Substitutions in a nanobody modelled against Fusobacterium coproporphyrinogen III oxidase

The starting design is a 115-residue nanobody that lies with its CDR3 along a strand of the target, coproporphyrinogen III oxidase from Fusobacterium, while its CDR2 and framework meet a neighbouring loop. All structures and binding outcomes described here are predictions from modelled interfaces, and none is a measurement.

Target sequence, possibly one domain of the enzyme: MLKHDFGIIGEKKEVFLEDNLILYMIDSFEWIKTLSGLEENVEKYGLNYHGITYFKGESITKLKNIILHWINIFSLGEDVIELRGMYYINSGKHSYGKYKKKYLIESLEKLVILCEKAEKENKIIKHWGI

Starting nanobody sequence: QVQLQESGGGLVQPGGSLRLSCAASGSITIFDSLGWYRQPPGKQREWVATIYKDGSLEYADSVKGRFAISRDNAKNTVYLQMNDLKPEDTAVYYCNAMIGKAVSWGQGTQVTVSS

Here is the predicted structure of the unmutated complex.
Amino acid sequence: MLKHDFGIIGEKKEVFLEDNLILYMIDSFEWIKTLSGLEENVEKYGLNYHGITYFKGESITKLKNIILHWINIFSLGEDVIELRGMYYINSGKHSYGKYKKKYLIESLEKLVILCEKAEKENKIIKHWGI
Amino acid sequence: QVQLQESGGGLVQPGGSLRLSCAASGSITIFDSLGWYRQPPGKQREWVATIYKDGSLEYADSVKGRFAISRDNAKNTVYLQMNDLKPEDTAVYYCNAMIGKAVSWGQGTQVTVSS
Repeated sequence: MLKHDFGIIGEKKEVFLEDNLILYMIDSFEWIKTLSGLEENVEKYGLNYHGITYFKGESITKLKNIILHWINIFSLGEDVIELRGMYYINSGKHSYGKYKKKYLIESLEKLVILCEKAEKENKIIKHWGI
Repeated sequence: QVQLQESGGGLVQPGGSLRLSCAASGSITIFDSLGWYRQPPGKQREWVATIYKDGSLEYADSVKGRFAISRDNAKNTVYLQMNDLKPEDTAVYYCNAMIGKAVSWGQGTQVTVSS
């Protein structure tokens, strides 16, 4: 189970998202052009589940809009939402997490605010999955 | 269903080196990522290193510069070269293989770094 932090490069504030939440949304991130290295300018699509992913320019706007739509989807859920995460091939079982809807939405709202700041200031967002 | 078997663990002095191997029962080229995790005594399992299908590598900060992950597709084997070992590297080391949201785990191999 990984920790997923998002932050603006050069700033201390970080937004944490749960691993099961990231996994639940992760296919939608494949629609975003991203960078795995700033200096090498290695372009790819989606999130590096482990390690570092960079979002800049229009990719930040696209991330923001994807997250806004996930907030709307989760708003349709019950007060407690169960998210199915990683499938363990050896045991034939899924990882599950139960989360208060309010908690999930608040964490996503923090990420939207981060995206808005990065857009306004023309800065880069770094994701770190560890 | 792919089976993973780790080997190469053991007892080593601080500053020493070990090479872990993870042999797969089938082709490893189908996986999006192959990785190493470790579980120190009394602690939760923690991520160590990942090699992605495109060949890119990622490492936990605690092992950067000391550990190197690699693979040999012809032998269906993943490696972890561990250099400059420290007592805090003592753990059971697990390899895994991921495709989409699915993961297969090995059984683990013990690494003990002790004087």

Residues are numbered sequentially along each chain, without an antibody numbering scheme. The nanobody's K101 and V103 form backbone hydrogen bonds with the target's Y87 and I89, and its M98 rests against the target's Y49 and M86. Nearby, the nanobody's Y37, W47, T50 and Y52 surround the target's H50. Each step alters the nanobody and is compared with the parent, the best design up to that point.

The first step makes I30->R in CDR1 and I99->L in CDR3, where neither isoleucine touches the target consistently. The pair is predicted to weaken binding. The new residues make no lasting contact either, so the interface does not explain the loss.

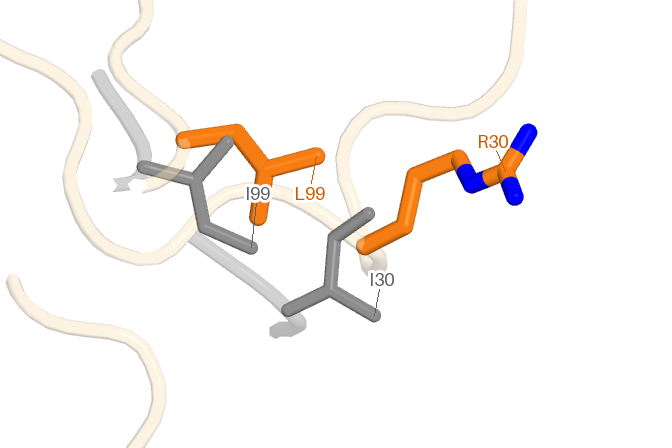
I30->R and I99->L, with no target residue near enough to draw; close-ups show old side chains in gray, new ones in orange and target residues in blue. In every panel, a dashed line is a polar contact in that particular model; the description keeps to bonds found in a majority of the models.

Next come D54->E in CDR2 and K101->L in CDR3. D54 grazes the target's K44, while K101 lies against the target's L23 and hydrogen bonds to its backbone. Predicted binding weakens greatly, and the complex can no longer be modelled reliably. Leucine has no side-chain hydrogen bond donor, which may contribute.

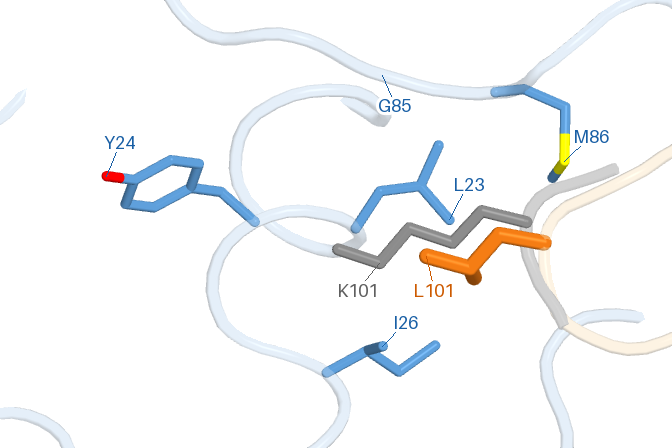
K101->L beside the target's L23, Y24 and I26.

The third step combines E58->D in CDR2 with V103->M. E58 only skims the target loop around H50, whereas V103 sits against the target's M86 and Y88. Predicted binding is essentially unchanged, and the parent stays. D58 hydrogen bonds to the backbone of the target's I52, and M103 keeps the strand pairing while also reaching the target's Y49, suggesting room for a longer hydrophobic side chain.

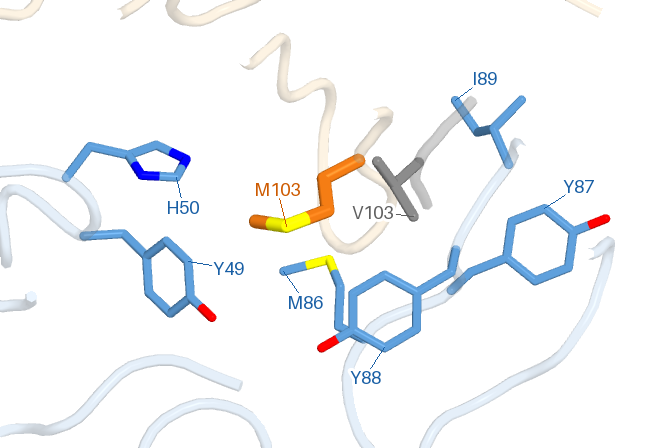
V103->M among the target's Y49, M86 and Y88.

In the fourth step, S56->T replaces a CDR2 residue with no regular contact, and E58->Q replaces the loosely engaged glutamate. Together they are predicted to strengthen binding greatly, and both pass into the new parent. Q58 lies against the target's I52 and hydrogen bonds to the backbone of both that residue and S36, while T56 brushes the target's S36 and K44. The nanobody's D54 also gains a salt bridge to K44. An amide can donate hydrogen bonds as well as accept them, which may suit this exposed backbone, although the two substitutions cannot be credited separately.

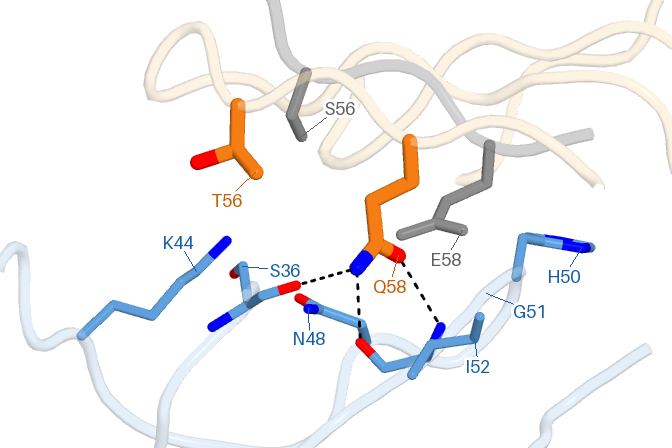
S56->T and E58->Q near the target's S36, K44 and I52.

A102->P and S104->G then alter the CDR3 strand, where A102 touches the target's Y87 and I89, and S104 touches I89. The prediction is for much weaker binding, with no dependable placement of the nanobody. Proline restricts the backbone and glycine loosens it, so either could disturb the strand pairing.

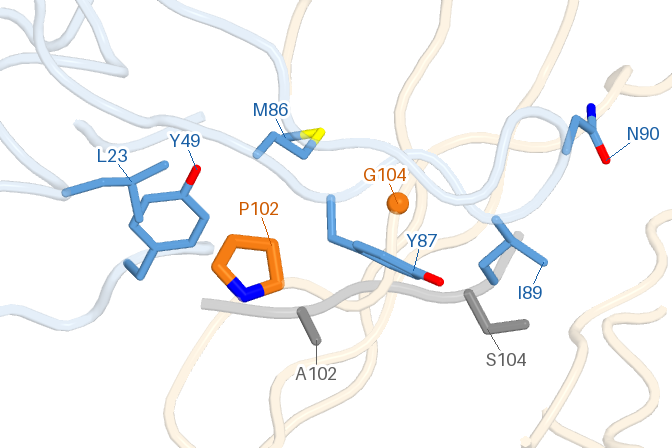
A102->P and S104->G alongside the target's Y87, I89 and N90.

The sixth step pairs Y52->E with Q58->E. In CDR2, Y52 rests on the target's N48 and hydrogen bonds to the backbone of its H50, and Q58 holds the backbone of its S36 and I52. This is predicted to weaken binding sharply. Both glutamates make only glancing contact, and the salt bridge to the target's K44 disappears. Carboxylates are probably poor replacements here because they cannot donate hydrogen bonds.

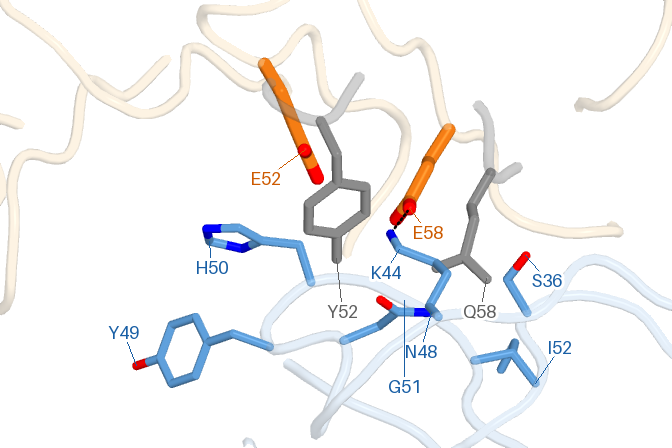
Y52->E and Q58->E around the target's S36, N48, H50 and I52.

Y52->E is then combined with K101->F, replacing the residues that bond to the target backbone at H50 and L23. Modelled binding weakens substantially. F101 covers the target's L23 and I26 but loses the hydrogen bond to L23, and E52 scarcely reaches the target's H50. That histidine exchanges the nanobody's Y37 for other partners, including S33 and T50. The added hydrophobic contact apparently cannot offset these changes.

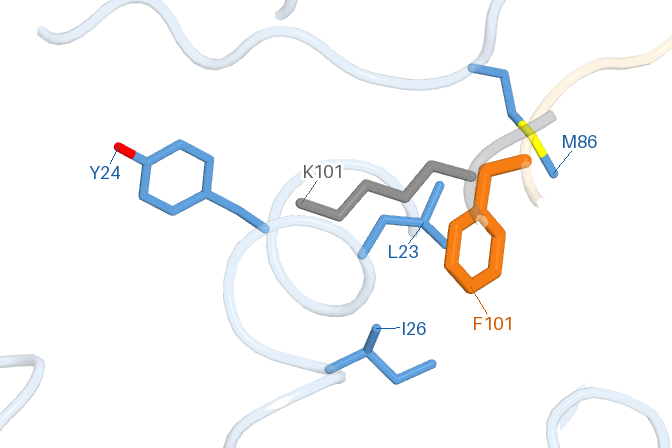
K101->F beside the target's L23, Y24 and I26.

In step eight, K101->I and S104->Y replace CDR3 residues that meet the target's L23 and I89, respectively. A large weakening of binding is predicted, and the model finds no convincing arrangement. Either the missing lysine amine or the added aromatic bulk could be responsible.

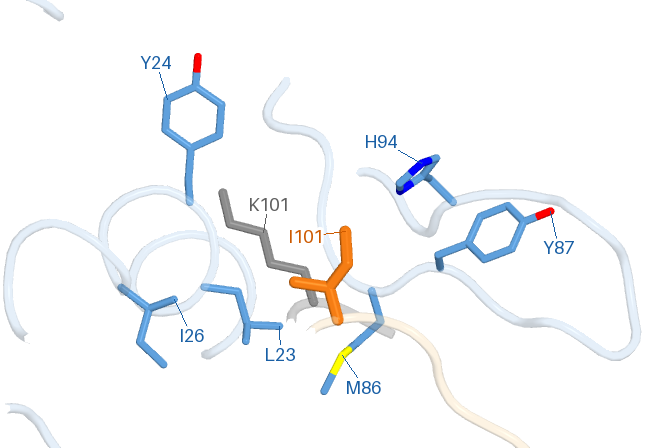
K101->I near the target's L23, I26 and Y87.

The ninth step makes T56->Q and Q58->V, where T56 lightly touches the target's S36 and K44, and Q58 bonds to the backbone of its S36 and I52. Binding is expected to weaken severely. Q56 finds a hydrogen bond to the target's E40, but V58 has no sustained contact and the K44 salt bridge is lost. Valine is probably too short and nonpolar to do the glutamine's work.

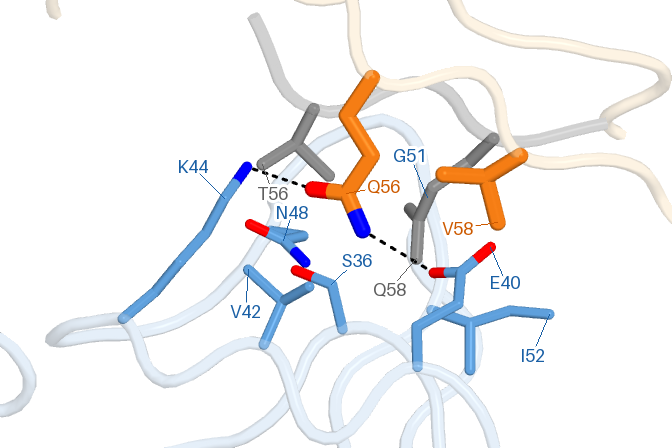
T56->Q and Q58->V with the target's S36, E40, K44 and I52.

Y52->R and V103->L follow, replacing the ring against the target's N48 and the valine against its M86 and Y88. They are predicted to weaken binding greatly. Yet both new residues preserve the old contacts, and R52 adds a hydrogen bond to the target's N48, so the contacts leave this result unexplained.

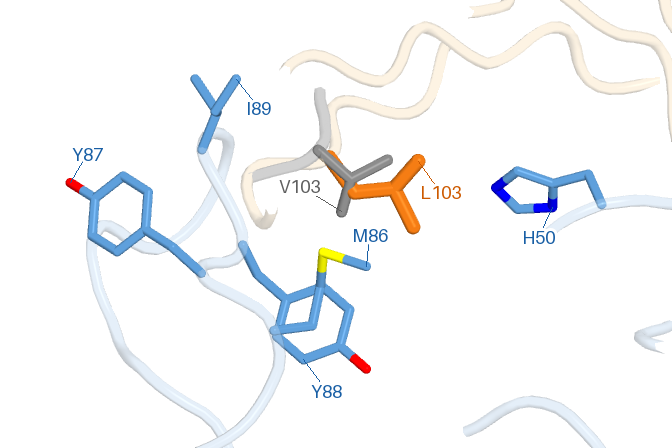
V103->L against the target's M86 and Y88.

Step eleven shortens two CDR2 side chains through T50->G and T56->S. The nanobody's T50 hydrogen bonds to the backbone of the target's H50, while T56 skims the target's S36 and K44. Predicted binding becomes far weaker. G50 loses contact, S56 brushes the target's S36 and E40, and the K44 salt bridge breaks. The threonines may help hold CDR2 in position.

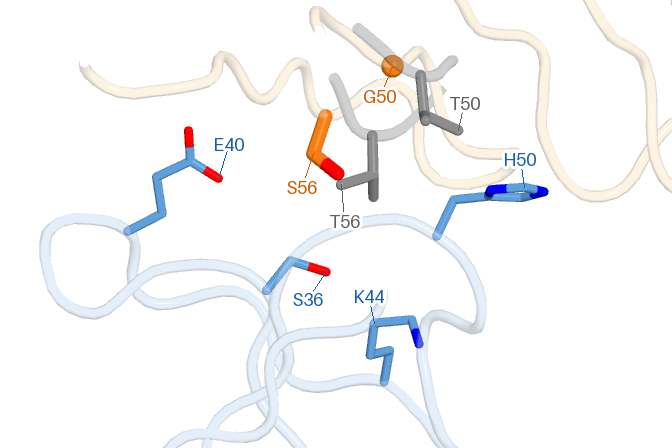
T50->G and T56->S near the target's S36, E40, K44 and H50.

T50->D and Y52->F replace two residues that hydrogen bond to the backbone of the target's H50. The result is a steep weakening of predicted binding, without a trustworthy model of the complex. Both hydroxyl groups are gone, and placing a charge in this enclosed site may add to the cost.

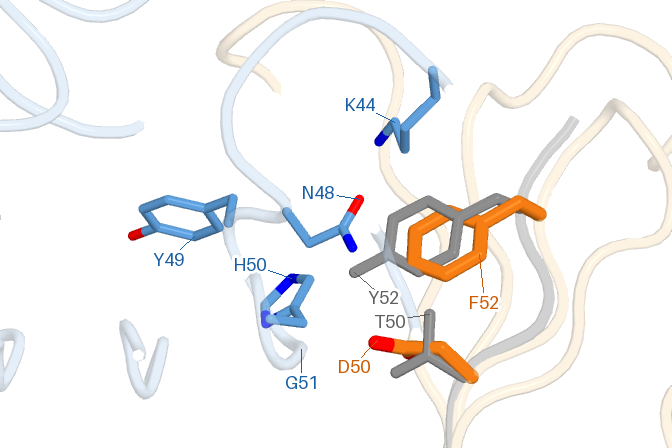
T50->D and Y52->F around the target's N48, Y49 and H50.

The thirteenth step joins Y52->L, at the contact with the target's N48 and H50, to V103->M, at the contact with its M86 and Y88. The combination is predicted to weaken binding. L52 still touches N48 but loses the backbone hydrogen bond. M103 extends to the target's Y49 and H50, and the histidine bonds to the nanobody's N96 in place of Y37. Since methionine was tolerated earlier, losing the tyrosine is the likelier cause.

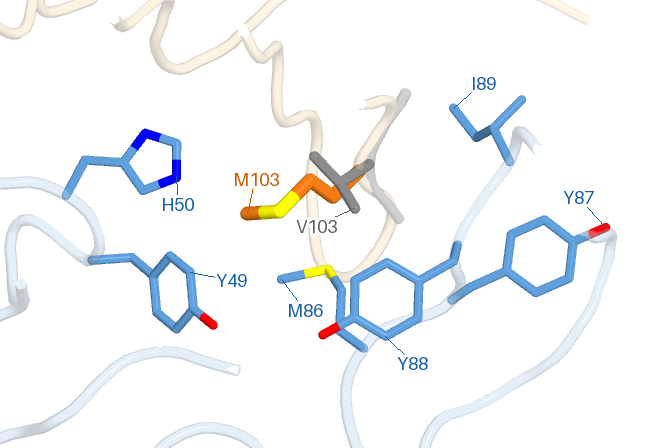
V103->M with the target's Y49, H50, M86 and Y88.

D54->E and K101->S then change the partners of the target's K44 and L23. Here the model predicts weaker binding. E54 touches K44 without a salt bridge, and S101 keeps the strand pairing but not the hydrogen bond to L23. The nanobody's W47 also leaves the target's I130. Serine is polar but probably too short to stand in for lysine.

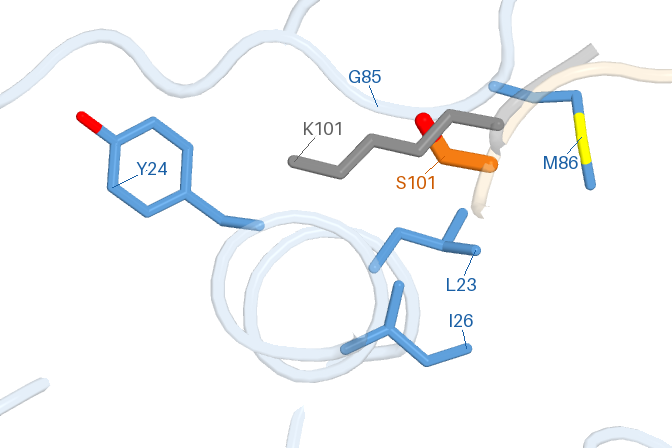
K101->S near the target's L23, Y24 and I26.

Step fifteen makes S33->T in CDR1, which grazes the target's H50, and Y52->W, where the tyrosine meets the target's N48 and H50. Binding weakens in the prediction. T33 remains peripheral, W52 retains the N48 contact without the backbone hydrogen bond, and the K44 salt bridge is lost. An aromatic ring alone seems insufficient at position 52.

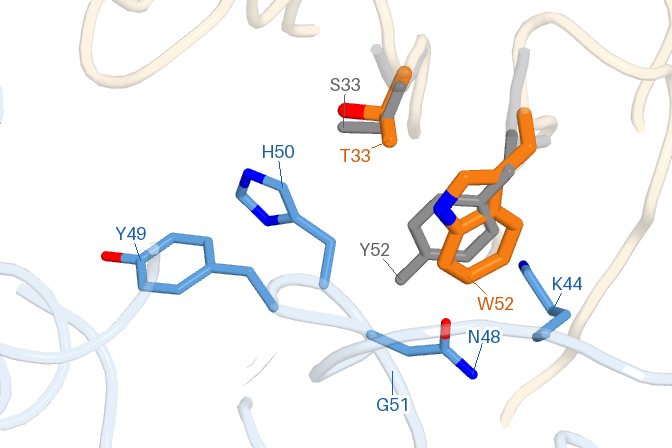
S33->T and Y52->W near the target's K44, N48 and H50.

K101->M and S104->Y return to the CDR3 contacts with the target's L23 and I89. They are predicted to weaken binding drastically, leaving the nanobody's position uncertain. Methionine approximates the length of lysine without its amine, but both designs containing Y104 lose a reliable placement, so the cause remains ambiguous.

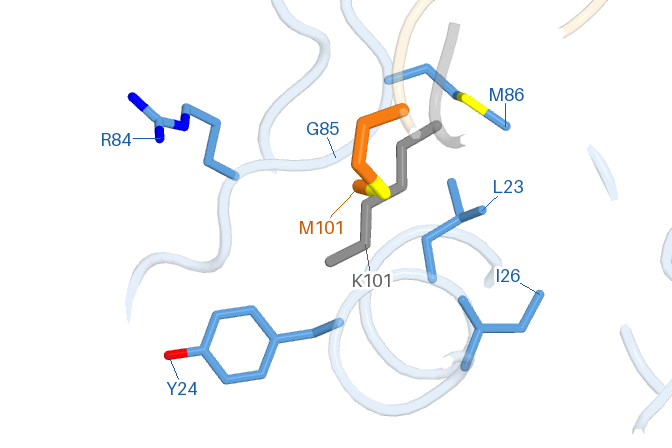
K101->M beside the target's L23, I26 and M86.

The seventeenth step makes D54->T, replacing the salt bridge partner of the target's K44, and N96->Y, replacing a CDR3 residue that hardly reaches the target's H50. The pair is predicted to strengthen binding, and both are carried into the parent. T54 has no persistent contact, whereas Y96 lies against H50 and hydrogen bonds to it. A fuller enclosure of the histidine plausibly explains the gain, though neither substitution is tested alone. The salt bridge is evidently dispensable in this design.

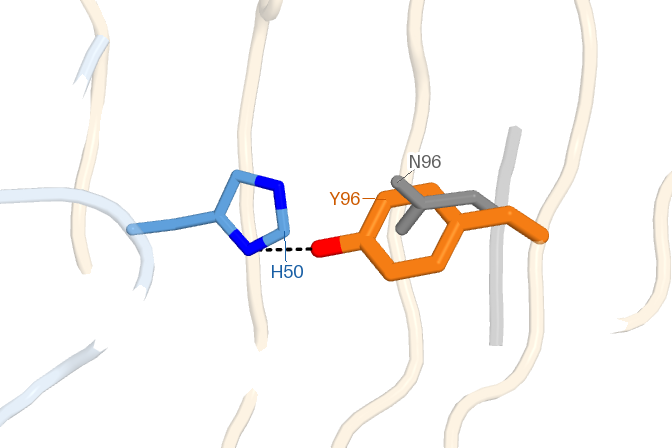
N96->Y next to the target's H50.

V103->L and S104->R alter the residues against the target's M86 and Y88, and its I89, respectively. Predicted binding stays about level, so neither is retained. L103 keeps the strand pairing and the M86 contact, while the nanobody's W105 takes over contact with Y88. R104 still touches I89, although the nanobody's Q1 no longer does. These exchanges may roughly cancel.

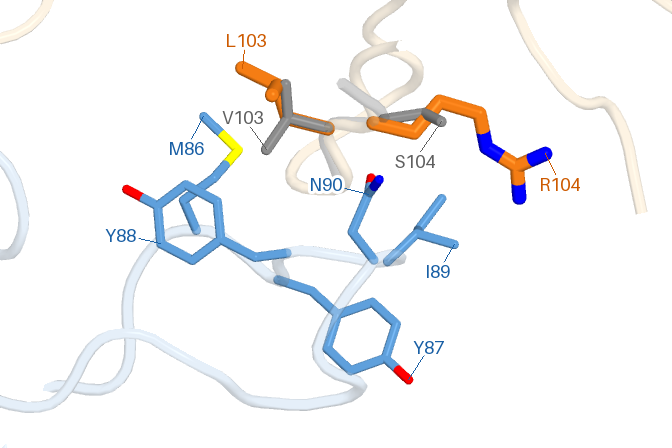
V103->L and S104->R along the target strand from M86 to I89, with N90 beyond it.

The best design overall is that of step seventeen, carrying D54->T, S56->T, E58->Q and N96->Y. Its interface is modelled with confidence, and it is predicted to bind much more strongly than the starting design.

Final nanobody sequence: QVQLQESGGGLVQPGGSLRLSCAASGSITIFDSLGWYRQPPGKQREWVATIYKTGTLQYADSVKGRFAISRDNAKNTVYLQMNDLKPEDTAVYYCYAMIGKAVSWGQGTQVTVSS

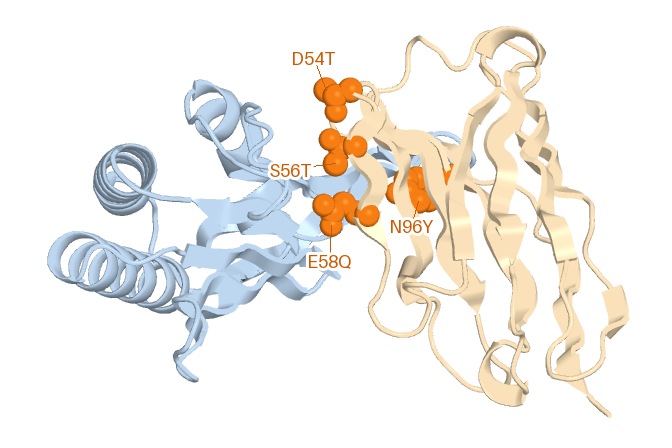
The final complex, with the target in pale blue, the nanobody in pale orange and the side chains that differ from the start as orange spheres.

The predictions favor a binder that encloses the target's H50 while pairing with its strand from M86 to I89. Around the histidine, they favor the nanobody's aromatic Y37, W47 and Y96, together with T50 and Y52. Every design replacing Y52 has weaker predicted binding, although each carries a second substitution. Glutamine at 58, accompanied by threonine at 56, suits the target backbone near I52, while position 54 need not be acidic.

Along the strand, the predictions favor M98 against the target's Y49 and M86, lysine at 101 to reach the backbone of the target's L23, alanine at 102, and an aliphatic side chain at 103, where methionine and leucine each appear tolerable but bring no evident gain. Position 104 appears to accept serine or arginine. Judging from paired substitutions, the things to avoid are hydrophobic replacements for K101, proline at 102, glycine or tyrosine at 104, acidic residues at 50 or 52, and giving up the amide at 58.